Designing a minibinder against a rosid ADP-ribosyl cyclase/cyclic ADP-ribose hydrolase

Target sequence: MASSSSLKASSSTSNCDGNNYHVFLSFRGEDTRRTFTSHLYANLVARGIHTFRDDEELEKGGDIASNLSRAIEESKIFIIIFSEHYADSKWCLNELVKIIDCMTEKKSVVLPVFYHVEPTDVRNQGGSFEDAFLEHAKDADQEKKKTIETWKNALKTAANLSGYHLQNQ

Starting binder, 78 residues: QNKKTKEEQIIFPIVAWVELHIYFKRVGDLSNEEVKKMLDYFAKKDLPVPFAKMFRAAKNLEDAKKVFEIAKAEYDKQ

Structure prediction before any mutation:
């Protein structure tokens, strides 16, 4: 609690300081961090657009769940970069559910990007998404089965939105 | 023809799409749903960067709507 004192002390823990993100990028770092996502991020930042990049390094440090929830609540635009290993990550899937909830409450707009994956595979859990859900379903108890259905419904909702498709060659 | 990478072909339209969303929200008191409808119209098209600059120069909602109609008319020609 070192520095207390200023007008920023009114927020809860350290704060988000009043910066509102315009854009939140949801992506699987293993797939796109060094390529598509970095290029998109750089272009957004170059235009002065406040952009949150949900990176694997943020998943390791600090109170990630609280920072992530706050970043989602503050963002106006969500860009979801679906890629081959996106659904392998429970963090990405849980994040997607929160993003769809924000969209349903009409607080935000969601733009899906299908990066070398087919929209129908995201919508219907085919291809690499099928493999991911077979793994999630192993030995799943009843609570996990409900979570899996929630993830699948969020994917279907996101895949039905207008967006951009970078097709396989 | 591969003047741009396939990634660049969608990054630039995405950035322009974001700029349009920001401008419509700032100049117009439009609901998120109204802005989404306008942006969905442009999501299937390559929105040129010059139109994004024209939206940034708009002084009020009426000017922003005029820029939108110019952009729509130009895309409808293509």
């Amino acid at each position: 609690m070192a520095s207390s004192s200023s007008l920023k002390a009114s927020s809860s823990t350290s704060n988000c300081d009043g910066n509102n993100y315009h854009v939140f990028l949801s992506f699987r770092g293993e797939d796109t961090r060094r390529t598509f996502t970095s290029h998109l991020y750089a272009n957004l930042v170059a235009r002065g657009i406040h952009t949150f990049r949900d990176d694997e390094e943020l998943e390791k440090g600090g109170d990630i769940a609280s920072n992530l929830s706050r970043a989602i609540e503050e963002s106006k635009i969500f860009i979801i970069i679906f890629s081959e290993h996106y659904a392998d990550s429970k963090w990405c899937l849980n994040e997607l559910v929160k993003i769809i909830d924000c969209m349903t409450e009409k607080k935000s707009v969601v733009l899906p990007v299908f990066y070398h994956v087919e929209p129908t595979d995201v919508r219907n859990q085919g291809g690499s998404f099928e493999d991911a859900f077979l793994e999630h379903a192993k030995d799943a108890d009843q609570e996990k089965k409900k979570t899996i259905e929630t993830w699948k419904n969020a994917l279907k909702t996101a895949a039905n939105l207008s967006g951009y498709h970078l097709q396989n060659q | 023809q591969n003047k741009k990478t396939k990634e660049e072909q969608i990054i630039f339209p995405i950035v322009a799409w974001v700029e349009l969303h920001i401008y419509f929200k700032r100049v117009g008191d439009l609901s998120n749903e109204e802005v989404k409808k306008m942006l969905d119209y442009f999501a299937k098209k390559d929105l040129p960067v010059p139109f994004a600059k024209m939206f940034r120069a708009a002084k009020n909602l009426e000017d922003a709507k005029k820029v939108f109609e110019i952009a729509k008319a130009e895309y409808d020609k293509q």

All structures and outcomes here are computed predictions, and none has been measured in an experiment.

Step 1. With V18F, predicted affinity falls sharply. Binder Val18, in helix 1, sits against the target's hydrophobic Val23, Leu44, Ile49 and Ile77. With phenylalanine there, the model cannot place the binder reliably, which suggests the ring is too bulky for this site. The starting design remains the baseline.

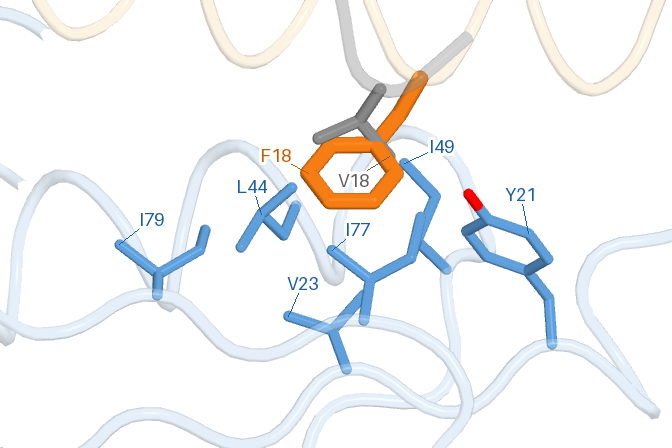
V18F near target Val23, Leu44, Ile49 and Ile77, with the old side chain gray, the new one orange and target residues blue. Dashes in these pictures mark polar contacts in a single prediction; the discussion ignores those that don't recur across predictions.

Step 2. L61E comes out far ahead in the prediction and becomes the baseline. Neither leucine nor glutamate at this helix 4 position makes lasting contact with the target. Elsewhere, binder Asn32 gains packing against target Ser162, while binder Lys36 meets target Tyr164 and hydrogen-bonds to the Gly163 backbone. The benefit is presumably indirect, perhaps through the seating of helix 2.

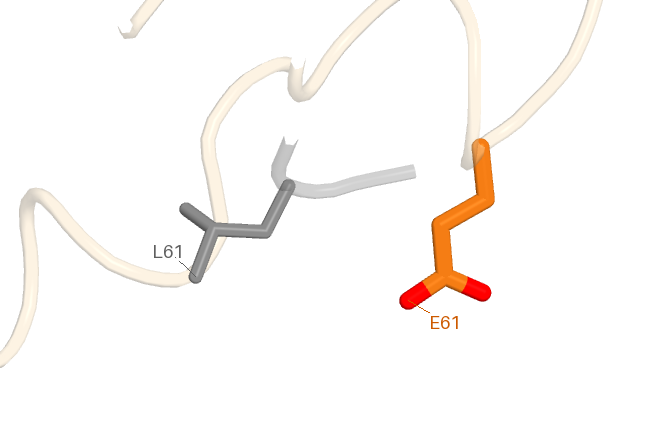
L61E, with the old binder overlaid on the new pose and no target residue near enough to draw.

Step 3. N32T reduces predicted binding, so the baseline stands. Binder Asn32, in helix 2, hydrogen-bonds to the target backbone at Val110 and Ser162, whereas threonine holds no lasting contact. The salt bridge from binder Glu19 to target Arg47 also disappears. Threonine is polar, but probably lacks the reach and geometry of the amide.

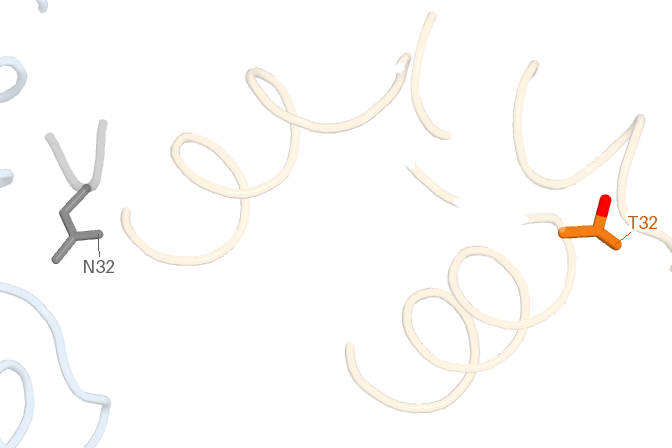
N32T, with the old binder overlaid on the new pose and no target residue within drawing range.

Step 4. Predicted affinity falls steeply with N32L, and the edit is dropped. Leucine only grazes target Val109, the binder shifts, and its Lys36 loses target Gly163 and Tyr164. Leucine resembles asparagine in size, but its side chain cannot hydrogen-bond. Together with step 3, this suggests the site needs both reach and polarity.

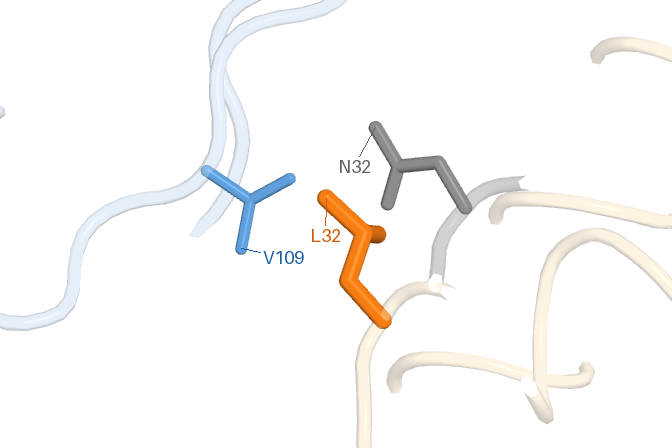
N32L beside target Val109, with the old binder overlaid on the new pose.

Step 5. I22L comes out behind the baseline in the prediction. Binder Ile22, in helix 1, rests on target His22 and Ile49. Leucine keeps both and adds target Ile77, so the contacts do not explain the decline. Isoleucine's branching may simply fit better; touching more residues is no guarantee of improvement.

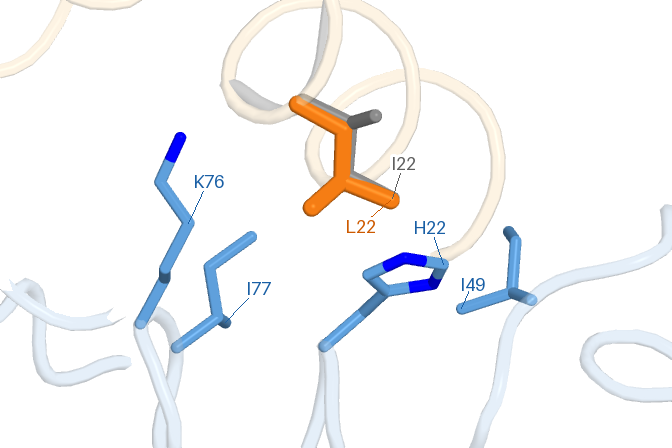
I22L among target His22, Ile49, Lys76 and Ile77.

Step 6. Under V18L, predicted binding is reduced, and valine stays. Leucine reaches target Ile79 but gives up Ile49, and the binder moves. Binder Ile14 loses target Leu111, and binder Ile22 loses target Ile49. Like phenylalanine, the larger side chain seems hard to accommodate without disturbing its neighbors.

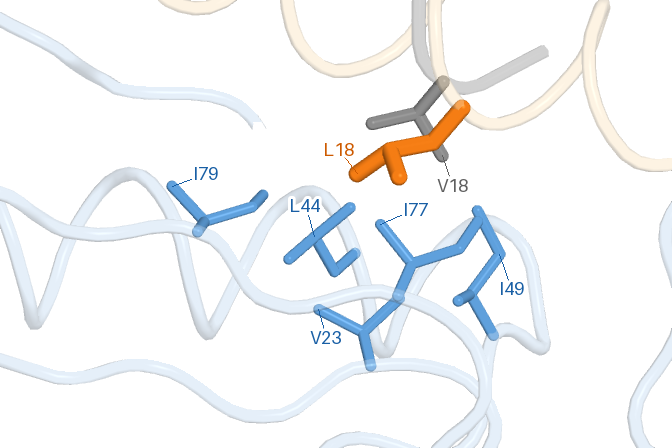
V18L among target Val23, Leu44, Ile49, Ile77 and Ile79.

Step 7. L39Q raises predicted affinity greatly and joins L61E in the baseline. Binder Leu39, in helix 2, only brushes target Tyr164, and glutamine has no lasting target contact. The binder settles differently: its Asn32 trades a backbone hydrogen bond at target Val110 for one at Lys106, and its Lys36 gains target Val109, which its Trp17 loses. This repositioning may contribute, though the contacts give no clear cause.

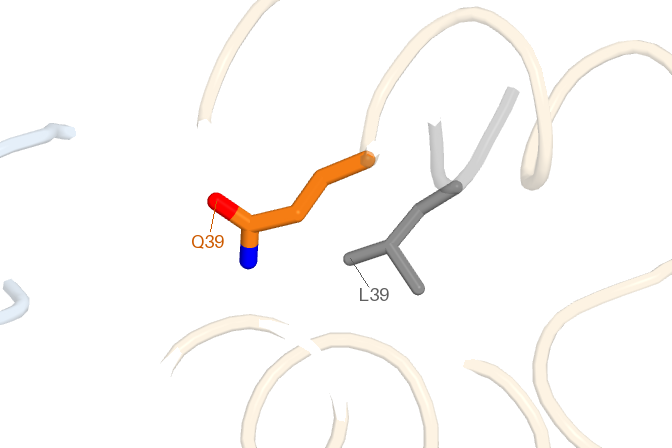
L39Q, with the old binder overlaid on the new pose and no target residue close enough to show.

Step 8. V18A comes out far behind in the prediction and is discarded. Alanine hardly reaches target Val23, Leu44, Ile49 and Ile77, all of which valine packs against. The pose moves, and helix 2 loses contacts with target Lys106, Val109 and Ser162. A lone methyl group probably underfills a site that larger residues crowd.

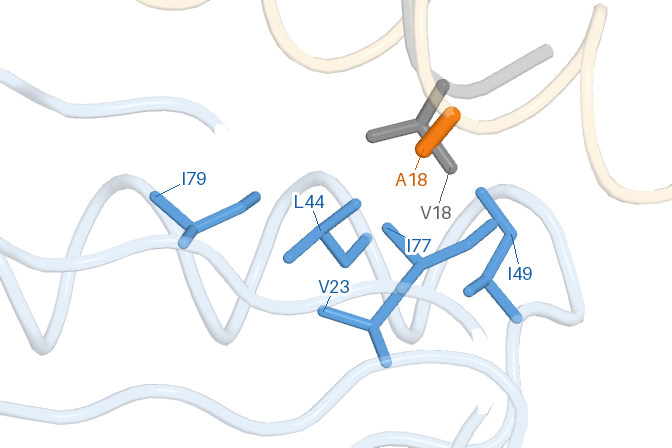
V18A among target Val23, Leu44, Ile49, Ile77 and Ile79.

Step 9. Predicted affinity falls with P13L, leaving the baseline in place. Both proline and leucine at this helix 1 position lie against target Tyr164. However, binder Glu7 loses its hydrogen bond to target His39, and binder Asp40 loses target Ser162. Proline's compact, rigid ring may help shape the helix here, though these contacts do not settle the cause.

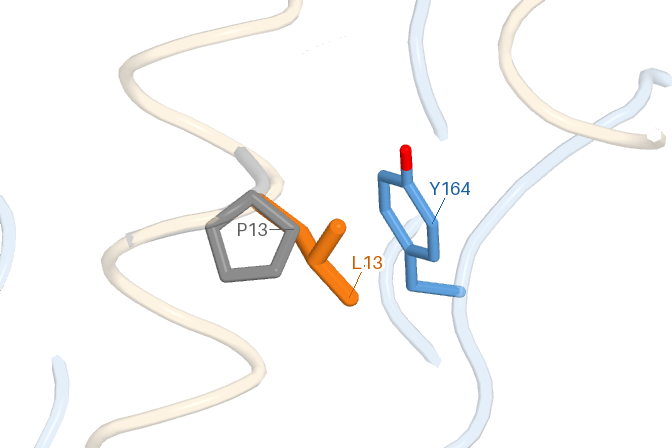
P13L next to target Tyr164.

Step 10. R56I greatly reduces predicted binding and is set aside. Binder Arg56, in helix 3, packs against target Arg47 despite their shared positive charge. Isoleucine removes that charge but scarcely reaches Arg47. Arginines can stack against each other, so the lost packing may outweigh any relief from repulsion.

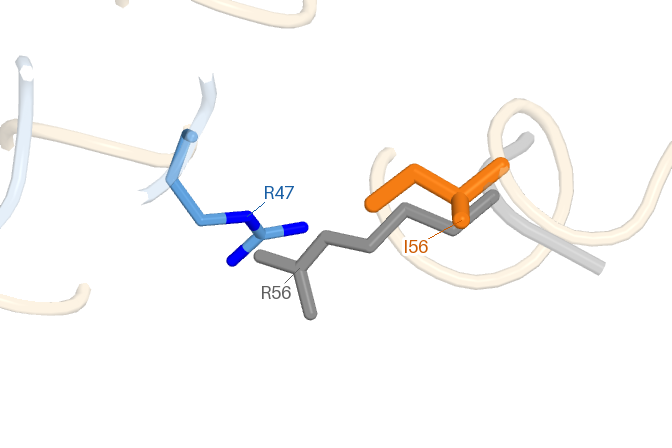
R56I next to target Arg47.

Step 11. I14T lands far behind the baseline in the prediction. Binder Ile14, in helix 1, spans target Leu40, Leu111, Val113 and Tyr164, while threonine retains only Leu40. Helix 2 again loses its contacts with target Lys106, Val109 and Ser162. A smaller side chain bearing a hydroxyl is probably a poor match for this hydrophobic patch.

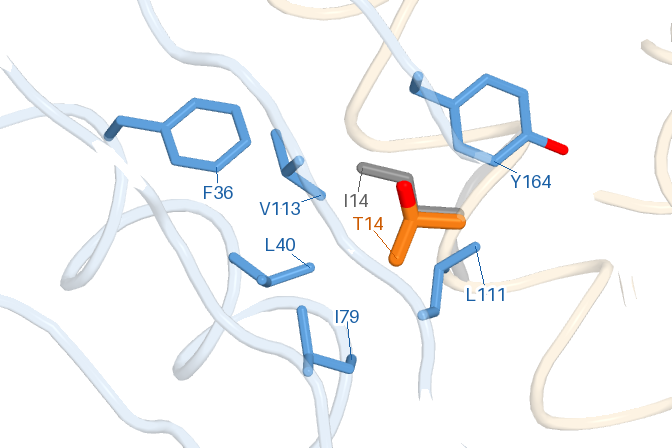
I14T near target Leu40, Leu111, Val113 and Tyr164.

Step 12. D40I leaves predicted binding essentially unchanged, and the baseline keeps aspartate. Either side chain at this helix 2 position touches target Ser162, although binder Lys36 loses target Val109 after the edit. The contact with Ser162 apparently does not require a negative charge.

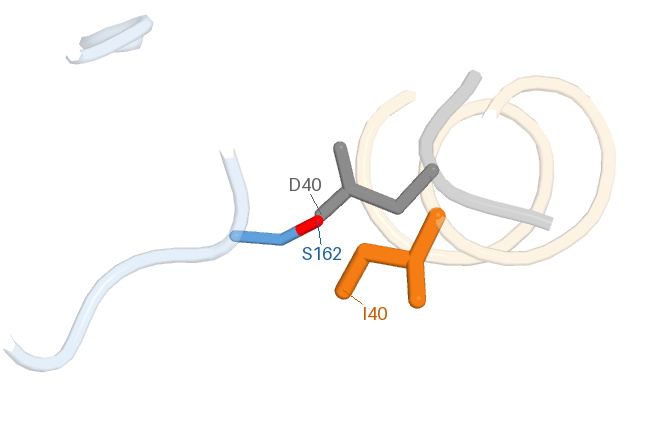
D40I next to target Ser162.

Step 13. With F24M, predicted affinity falls a long way, so phenylalanine stays. Neither residue at this helix 1 position has lasting target contact, yet binder Ile14 loses target Leu111 and binder Asn32 loses its hydrogen bond to the target's Lys106 backbone. The ring may support the binder's own fold, holding the contact residues in place.

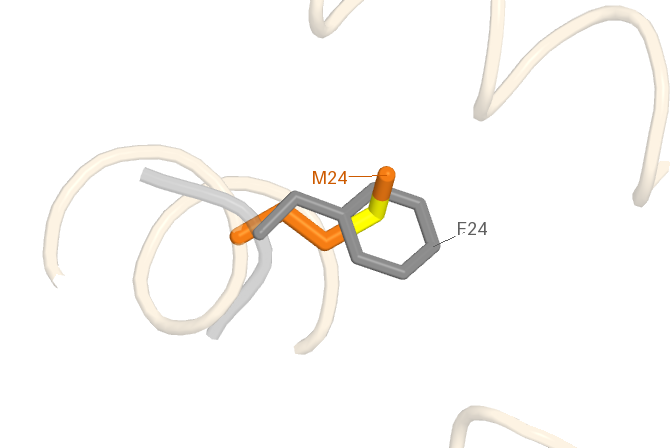
F24M, with no target residue near enough to draw.

Step 14. V18F, now made on the L61E+L39Q baseline, comes out far behind in the prediction and is not kept. This time the model places the ring, which reaches target Ile79 and Leu111 but loses Ile49. Binder Ile22 leaves target His22 and Ile49 for Tyr21, and binder Asn32 loses its bond to target Lys106. The extra bulk again appears to displace neighboring contacts.

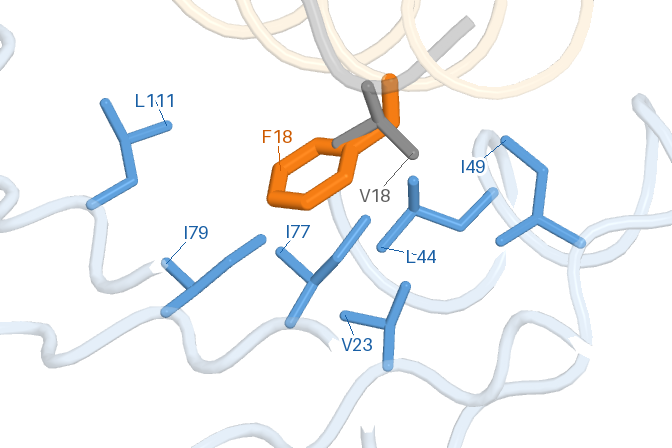
V18F among target Val23, Leu44, Ile49, Ile77, Ile79 and Leu111.

Step 15. Predicted binding is about the same with I10P, and the baseline is retained. Binder Ile10, early in helix 1, touches target Phe36, Tyr164 and Leu166, whereas proline keeps only Leu166. Binder Glu7 also loses its hydrogen bond to target His39. These contacts seem dispensable here, which suggests that the same lost bond does not alone explain step 9.

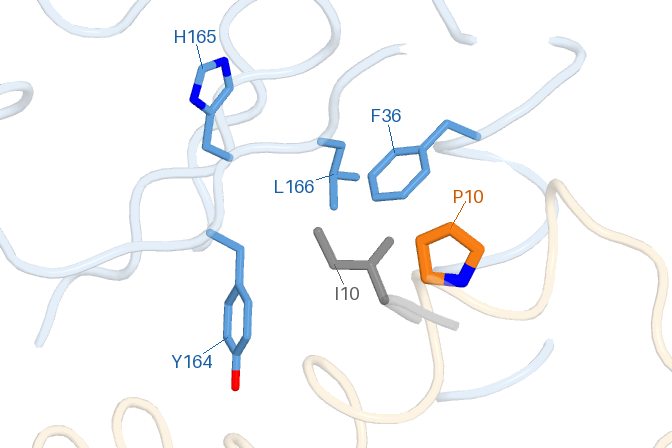
I10P near target Phe36, Tyr164, His165 and Leu166.

The best design overall carries L39Q+L61E. It comes out far ahead of the start in the prediction, with a confidently modelled interface.

Final binder: QNKKTKEEQIIFPIVAWVELHIYFKRVGDLSNEEVKKMQDYFAKKDLPVPFAKMFRAAKNEEDAKKVFEIAKAEYDKQ

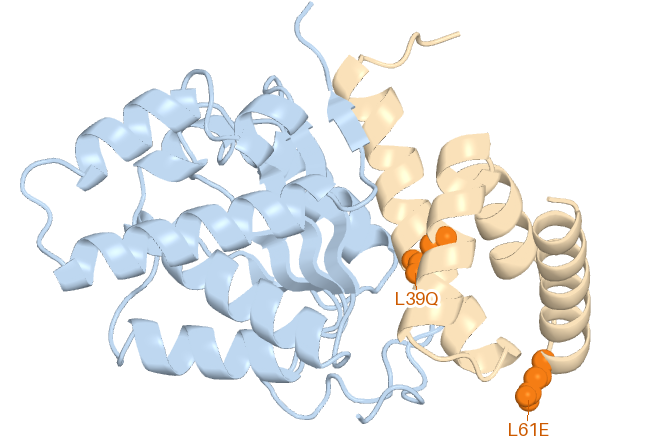
The final complex, with the target pale blue, the binder pale orange and the L39Q+L61E side chains as orange spheres.

For this target, the predictions favor a helix that lays closely fitted hydrophobic side chains along a nonpolar surface. Binder position 14 suits isoleucine, covering target Leu40, Leu111, Val113 and Tyr164. Position 18 suits valine, against target Val23, Leu44, Ile49 and Ile77, with both smaller and larger replacements faring worse. Binder Ile22 and Pro13 are each preferred to leucine. Binder Glu7, Ile11, Val15, Trp17, Glu19 and His21 also line the modelled interface, but are untested.

Beyond that helix, the predictions favor an amide at binder position 32 that can reach the target backbone, and the long arginine at 56 against target Arg47. Away from direct contact, they favor an aromatic ring at binder position 24 and the polar Gln39 and Glu61 over leucine, while positions 10 and 40 tolerate the replacements tried. They argue against resizing binder Val18, putting a small polar residue at 14, giving up the hydrogen bonding of Asn32, or swapping Arg56 for a short hydrophobe merely because it faces a like charge.